# Fitting a minibinder to the strand edge and helices of a dephospho-CoA kinase

The site on the GTP-dependent dephospho-CoA kinase from Acidilobus poses a mixed chemical problem. A strand edge offers backbone hydrogen bonds, neighbouring helices present nonpolar side chains, and charged groups lie among them. A partner must replace water on all three kinds of surface at once.

Target sequence: MSGQLRRIVEMQDWVKVICLGDVVSAYCMESARLPDVIVFDGKTQRAESKFVKEDLLRGMGFGLVEVSNPPGGLSVEAMETLCDAINSYNGRIAIKVNGEEDMLTLAALSCAPANSLIIYGIPNRGAAVVVTNTIISHEVQTRLLRLVPSSIMVQA

Starting 63-residue binder: MIYYFPFKNDSKVLFIDDDGDEEEISLLEFIYHIFKSSGLNIKEIYYYYDDDDDVFVFIFKFN

The binder lays its second strand along target A127 to V129, with its helix and first strand covering the surface alongside. Nothing here has been made or assayed, so structures and outcomes alike are computed. Each variant is built on, and compared with, the best design so far, called the reference.

## F7M/F30S/L40A

Binder F7 touches target E139, and loop residue L40 touches target M103. F30, on the helix, lies against target T105, L109, Y120, A128 and V130. For binding to the target, the combination is predicted to be neutral, and the starting design remains the reference.

M7 still meets E139, A40 only grazes the target, and S30 trades broad packing for a hydrogen bond to Y120. That bond and small gains elsewhere may offset the missing ring.

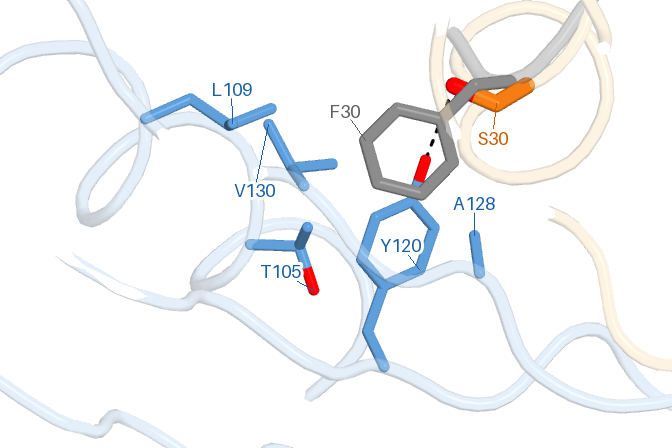
F30S beside target T105, L109, Y120, A128 and V130, with the old side chain gray, the new one orange and target residues blue. The close-ups each come from a single predicted structure, whose polar contacts are dashed; a bond that most other predictions lack is treated as absent in the text.

## G20Y/I34W/S37K

The backbone of binder G20 hydrogen-bonds to target Q4. On the helix, I34 rests on target M103, T105 and Y120, and S37 on target D102. Introducing these mutations sharply lowers predicted affinity, and they are dropped.

No reliable bound arrangement emerges. All three side chains grow, so crowding is plausible, but none can be singled out.

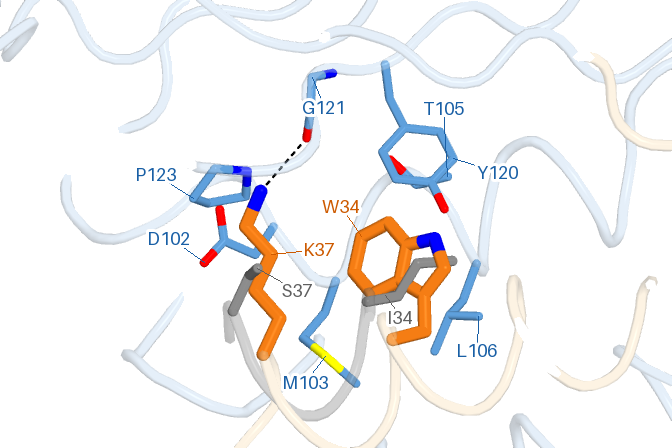
I34W and S37K near target D102, M103, T105 and Y120.

## E22K/H33Y/S37E

Binder E22 hydrogen-bonds to target Q4, while H33 touches target I122 and S37 touches target D102. Put simply, the variant is expected to stick just about as before, so the reference stands.

K22 nearly loses Q4, Y33 adds a hydrogen bond to target R125, and E37 reaches I122 as well as D102. Gains and losses may cancel.

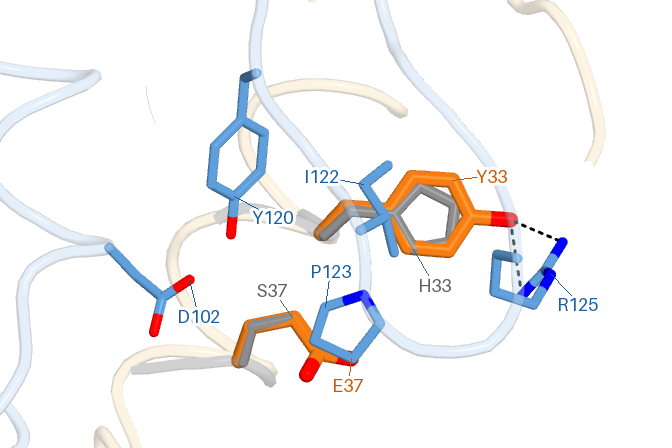
S37E and H33Y beside target D102, I122 and R125.

## F7Y/L14A/I34L

Binder F7 contacts target E139, L14 pairs its backbone with target V129, and I34 sits on target M103, T105 and Y120. This set is predicted to be detrimental to binding and is not kept.

The binder's placement becomes uncertain. Alanine favours strands less than leucine does, and leucine branches differently from isoleucine, but the cause is unresolved.

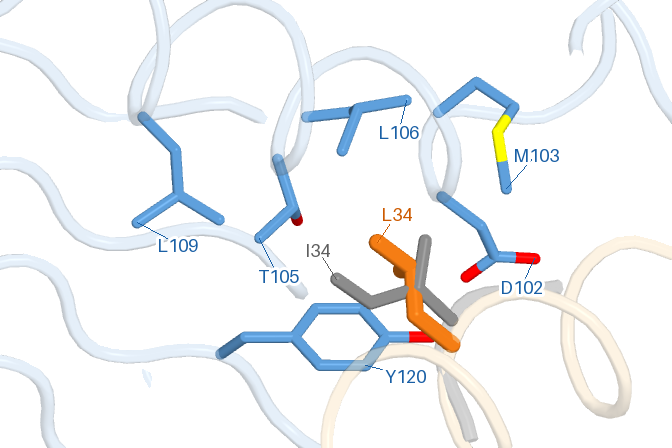
I34L among target M103, T105, L106 and Y120.

## I16M

Binder I16 pairs its backbone with target A127 and leans its side chain on target Q4. Introducing methionine leaves predicted affinity about the same, and isoleucine stays.

M16 preserves the pairing and extends to target L5 and I8. The flexible chain apparently fits, although its extra contacts bring no evident advantage.

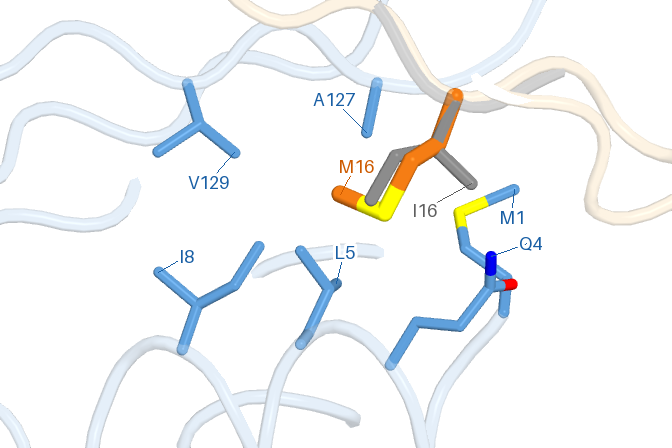
I16M near target Q4, L5, I8 and A127.

## S11E

S11, in the loop before the binder's second strand, touches target I136. With glutamate here, the binder is expected to stick more tightly, and this variant becomes the reference.

E11 retains I136 and adds a hydrogen bond to target N133, while binder L14 gains packing against target V129. The longer side chain probably delivers a carboxylate to an amide that serine cannot reach.

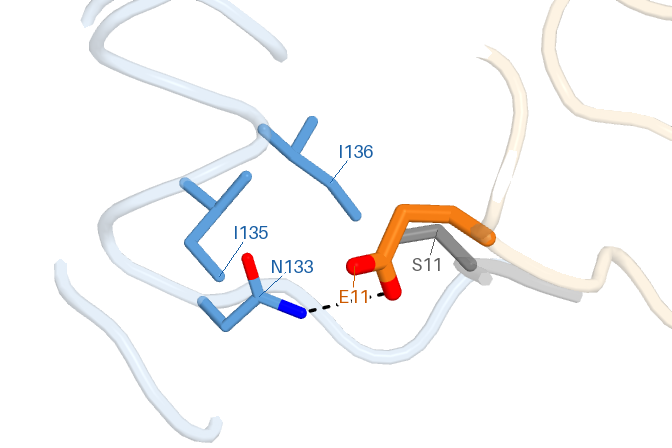
S11E beside target N133, I135 and I136.

## F15L

Binder F15, on the paired strand, contacts target I122, R125, G126 and A127. For binding, leucine is predicted to be neutral, and the reference keeps phenylalanine.

L15 touches target R125 and A128. R125 loses its backbone bond to binder D18 but gains a salt bridge with binder E23 and a hydrogen bond with binder H33. This exchange may compensate for the smaller side chain.

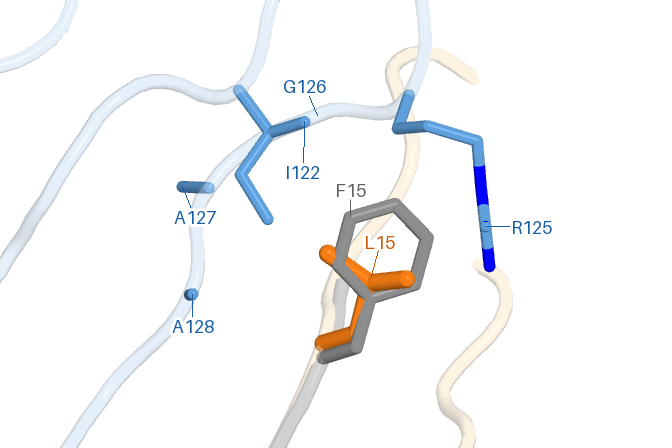
F15L against target I122, R125 and A128.

## Y3F/E11S/L40P

Binder Y3 only brushes target L147, E11 engages target N133 and I136, and L40 contacts target G72, M103 and I152. Introducing the three mutations lowers predicted affinity, so they are discarded.

Neither F3 nor P40 holds a lasting contact, and S11 lacks the N133 bond. Undoing S11E probably contributes, though the other mutations may too.

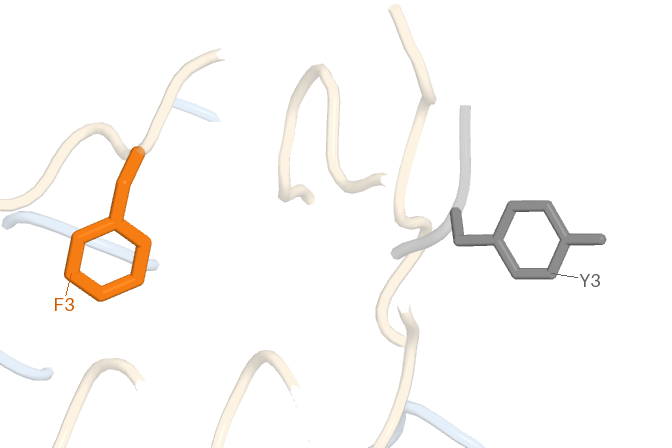
Y3F, with the old binder laid onto the new pose and no target residue close enough to draw.

## F15Y

The ring of binder F15 lies against target I122 and the stretch from R125 to A127. Adding one hydroxyl is expected to make the binder stick far less tightly, and phenylalanine is retained.

The complex can no longer be modelled with confidence. Since leucine is tolerated, the likely difficulty is the hydroxyl, which may lack room or a hydrogen-bonding partner.

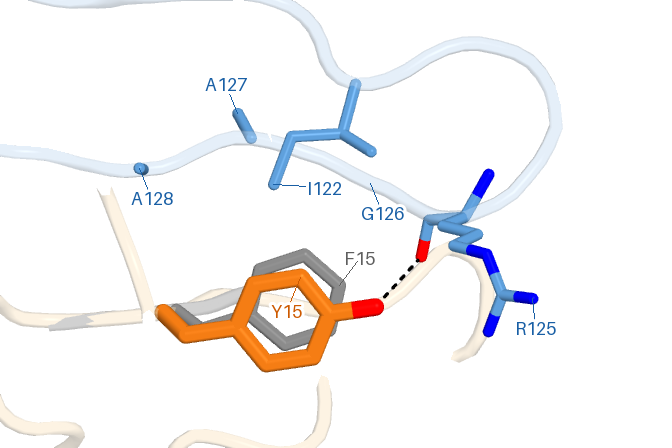
F15Y near target I122, R125, G126 and A127.

## Y3W/S37D/L40A

Binder Y3 grazes target L147, S37 touches target D102, and L40 meets target G72, M103 and I152. For binding to the target, this combination is predicted to be detrimental, and the reference is unchanged.

W3 settles on L147, while A40 gives up most of leucine's contacts. D37 hydrogen-bonds to target Y120 but puts negative charge close to D102. Repulsion may contribute, although an earlier combination tolerates glutamate here, so charge alone is an incomplete explanation.

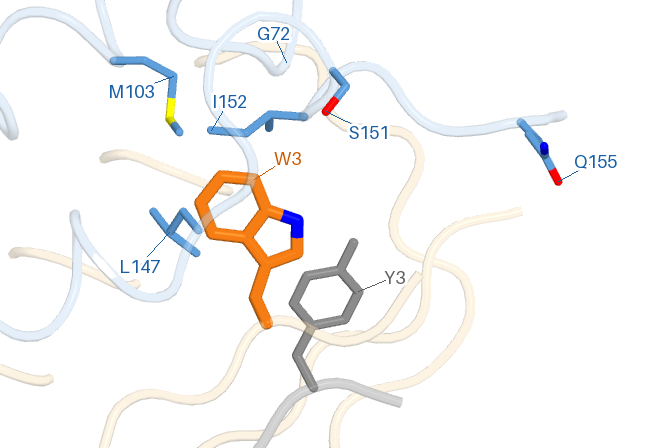
Y3W near target M103, L147 and I152.

## I16W

Binder I16 touches target Q4 and shares a backbone bond with target A127. Introducing tryptophan reduces predicted affinity, and the mutation is set aside.

W16 adds target L5, I8 and V129, but the binder shifts and its E11 loses both target N133 and I136. Where methionine adapts, the rigid indole seems to displace the binder, buying local contacts at the expense of distant ones.

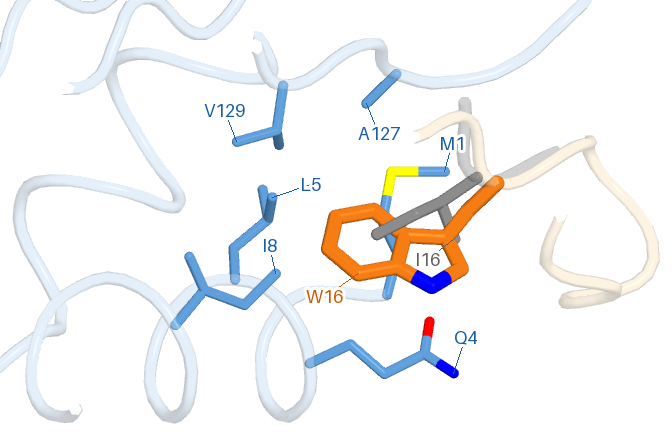
I16W among target Q4, L5, I8 and V129.

## P6K/F15L/I31L

On the binder's first strand, P6 makes marginal contact with target R143. F15 covers target I122 and R125 to A127, and helix residue I31 touches target L144. Together, these mutations are expected to make the binder stick more tightly, and all three enter the reference.

The backbone of K6 hydrogen-bonds to target E139, binder Y4 gains a hydrogen bond to R143, and binder F5 packs against E139. L15 meets target R125, G126 and A128, while L31 only skims target L106. Replacing proline frees a backbone NH and may let the strand seat better. F15L alone is predicted neutral, but neither other mutation is isolated, so the credit belongs to the set.

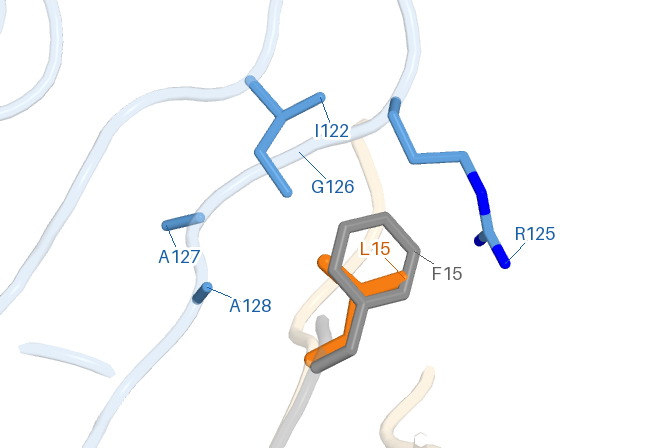
F15L beside target R125, G126 and A128.

## D17Y

Binder D17 ends the paired strand, in faint contact with target M1, R125 and G126. Tyrosine here is predicted to be detrimental to binding, and aspartate stays.

Y17 rests on R125, but the binder moves, breaking the hydrogen bonds from its Y4 and K6 to target R143 and E139. Accommodating the ring apparently unseats the first strand.

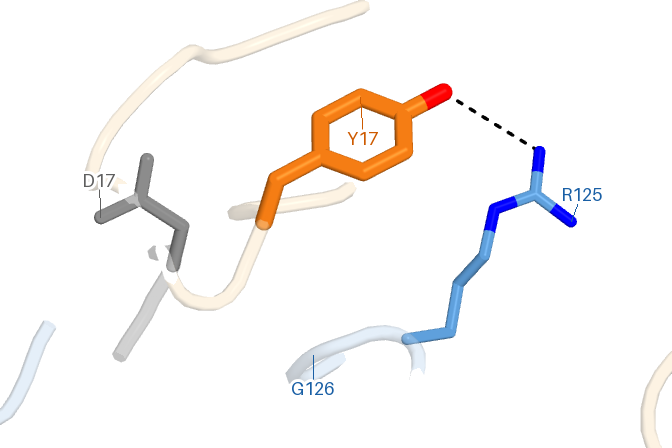
D17Y next to target R125 and G126.

## L40E

In the current reference, binder L40 touches only target G72. Introducing glutamate lowers predicted affinity, so leucine is kept.

E40 scarcely reaches G72, and binder F7 loses target V140. A carboxylate probably prefers water to the contact that leucine makes.

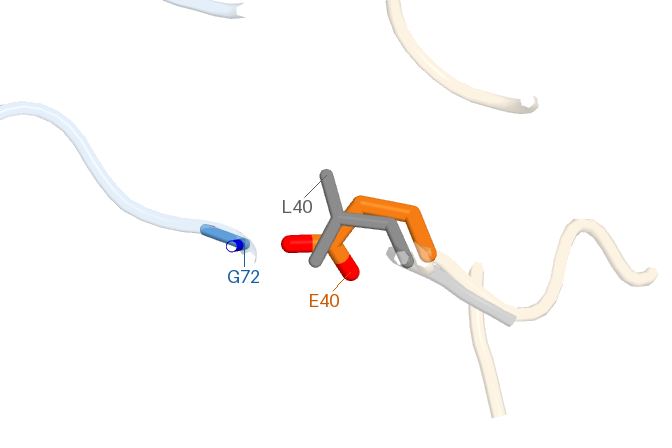
L40E near target G72.

## S37N

S37, late in the binder's helix, now contacts target D102 and P123. Put simply, asparagine is expected to make the binder stick more tightly, and S37N joins the reference.

N37 keeps P123, leaves D102 and forms no new hydrogen bond. A neutral amide may suit this spot beside an acid, but the contacts do not account for the gain.

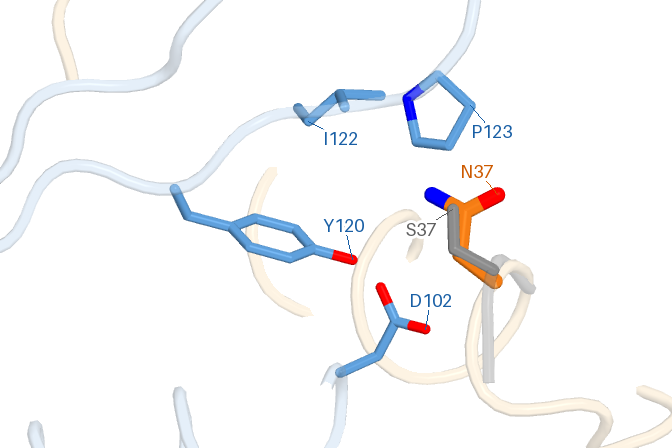
S37N near target D102, Y120 and P123.

## L40F

Binder L40 follows the helix and rests on target G72. For binding, phenylalanine is predicted to be detrimental and is not carried forward.

F40 adds target M103, yet binder E11 loses its bond to target N133 and binder F7 loses target V140. Extra bulk here may disturb the fit elsewhere.

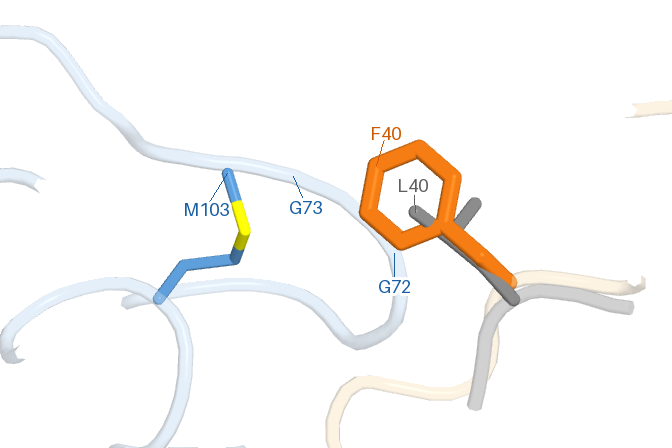
L40F beside target G72, G73 and M103.

## F58L

F58, on the binder's fifth strand, has no persistent contact with the target. Introducing leucine lowers computed affinity, and phenylalanine remains.

L58 also stays clear of the target, but binder Y4 loses its bond to target R143, and binder F7 loses target I136 and V140. The ring may support the first strand from within the fold.

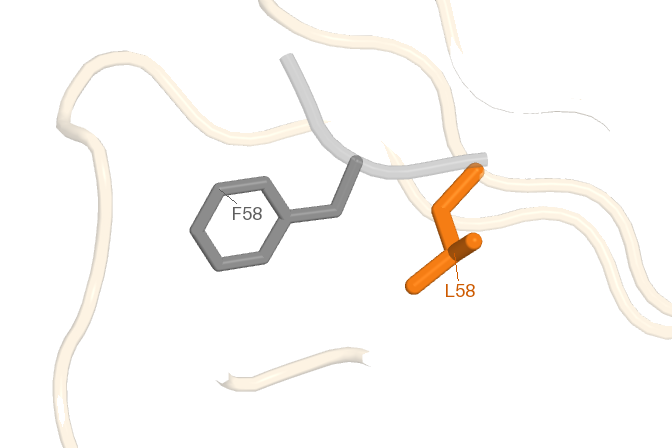
F58L, with no target residue close enough to draw.

## E11D

Binder E11 hydrogen-bonds to target N133 and lies against target I136. Shortened by one methylene, it is expected to leave the binder sticking less tightly, so glutamate is retained.

D11 hardly reaches either partner. With the charge unchanged and serine also inferior, reach appears to be what matters.

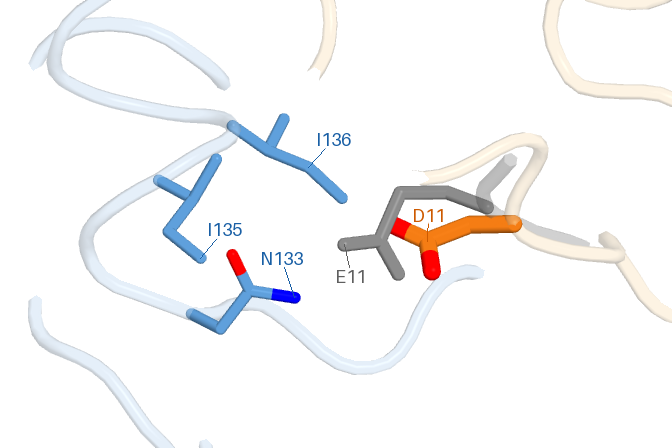
E11D near target N133 and I136.

## Y3K

Binder Y3 now lightly touches target M103 and V148. For binding to the target, lysine is predicted to be detrimental, and tyrosine stays.

K3 finds no stable partner, while neighbouring binder residues Y4 and F5 lose target R143 and V140, respectively. Tyrosine may matter chiefly for positioning this strand.

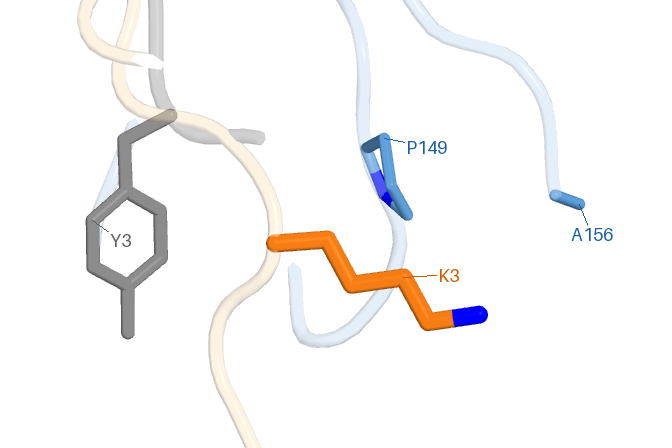
Y3K near target P149 and A156, with the old binder laid onto the new pose.

## The resulting design

The best design carries P6K/S11E/F15L/I31L/S37N. It is predicted to bind far better than the starting design, with a confidently modelled interface.

Final binder: MIYYFKFKNDEKVLLIDDDGDEEEISLLEFLYHIFKNSGLNIKEIYYYYDDDDDVFVFIFKFN

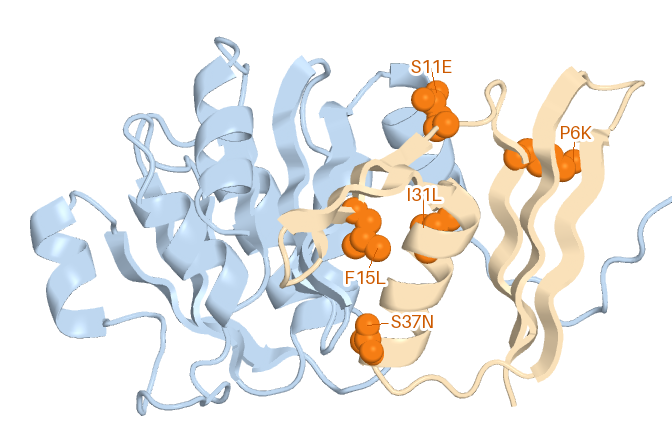
The final complex, with the target pale blue, the binder pale orange and side chains that differ from the start shown as orange spheres.

## What this target asks of a binder

The predictions favor backbone pairing of binder positions 14 and 16 with target V129 and A127, supported by moderately sized nonpolar side chains. Leucine or phenylalanine suits position 15, and isoleucine or methionine suits 16. Tyrosine at 15 or 17 and tryptophan at 16 are best avoided.

On the helix, binder F30, I34 and F35 cover the patch around target M103, T105, L106 and Y120, although F30 can be replaced in one combination. Position 37 favors asparagine, and position 40 prefers leucine to glutamate or phenylalanine.

Among polar contacts, the clearest preference is for a glutamate at binder position 11, long enough to reach target N133. Binder E22 and E23 also form salt bridges with target R7 and R125, though their separate worth is unknown.

Finally, the predictions favor a first strand seated against target E139, V140 and R143. In the best design it has a hydrogen-bonding tyrosine at 4, aromatic rings at 5 and 7, and a backbone bond at 6. Binder Y3 and F58 appear to support it indirectly. A larger side chain that adds local contacts while loosening this strand or the N133 bond is, in these models, a poor trade.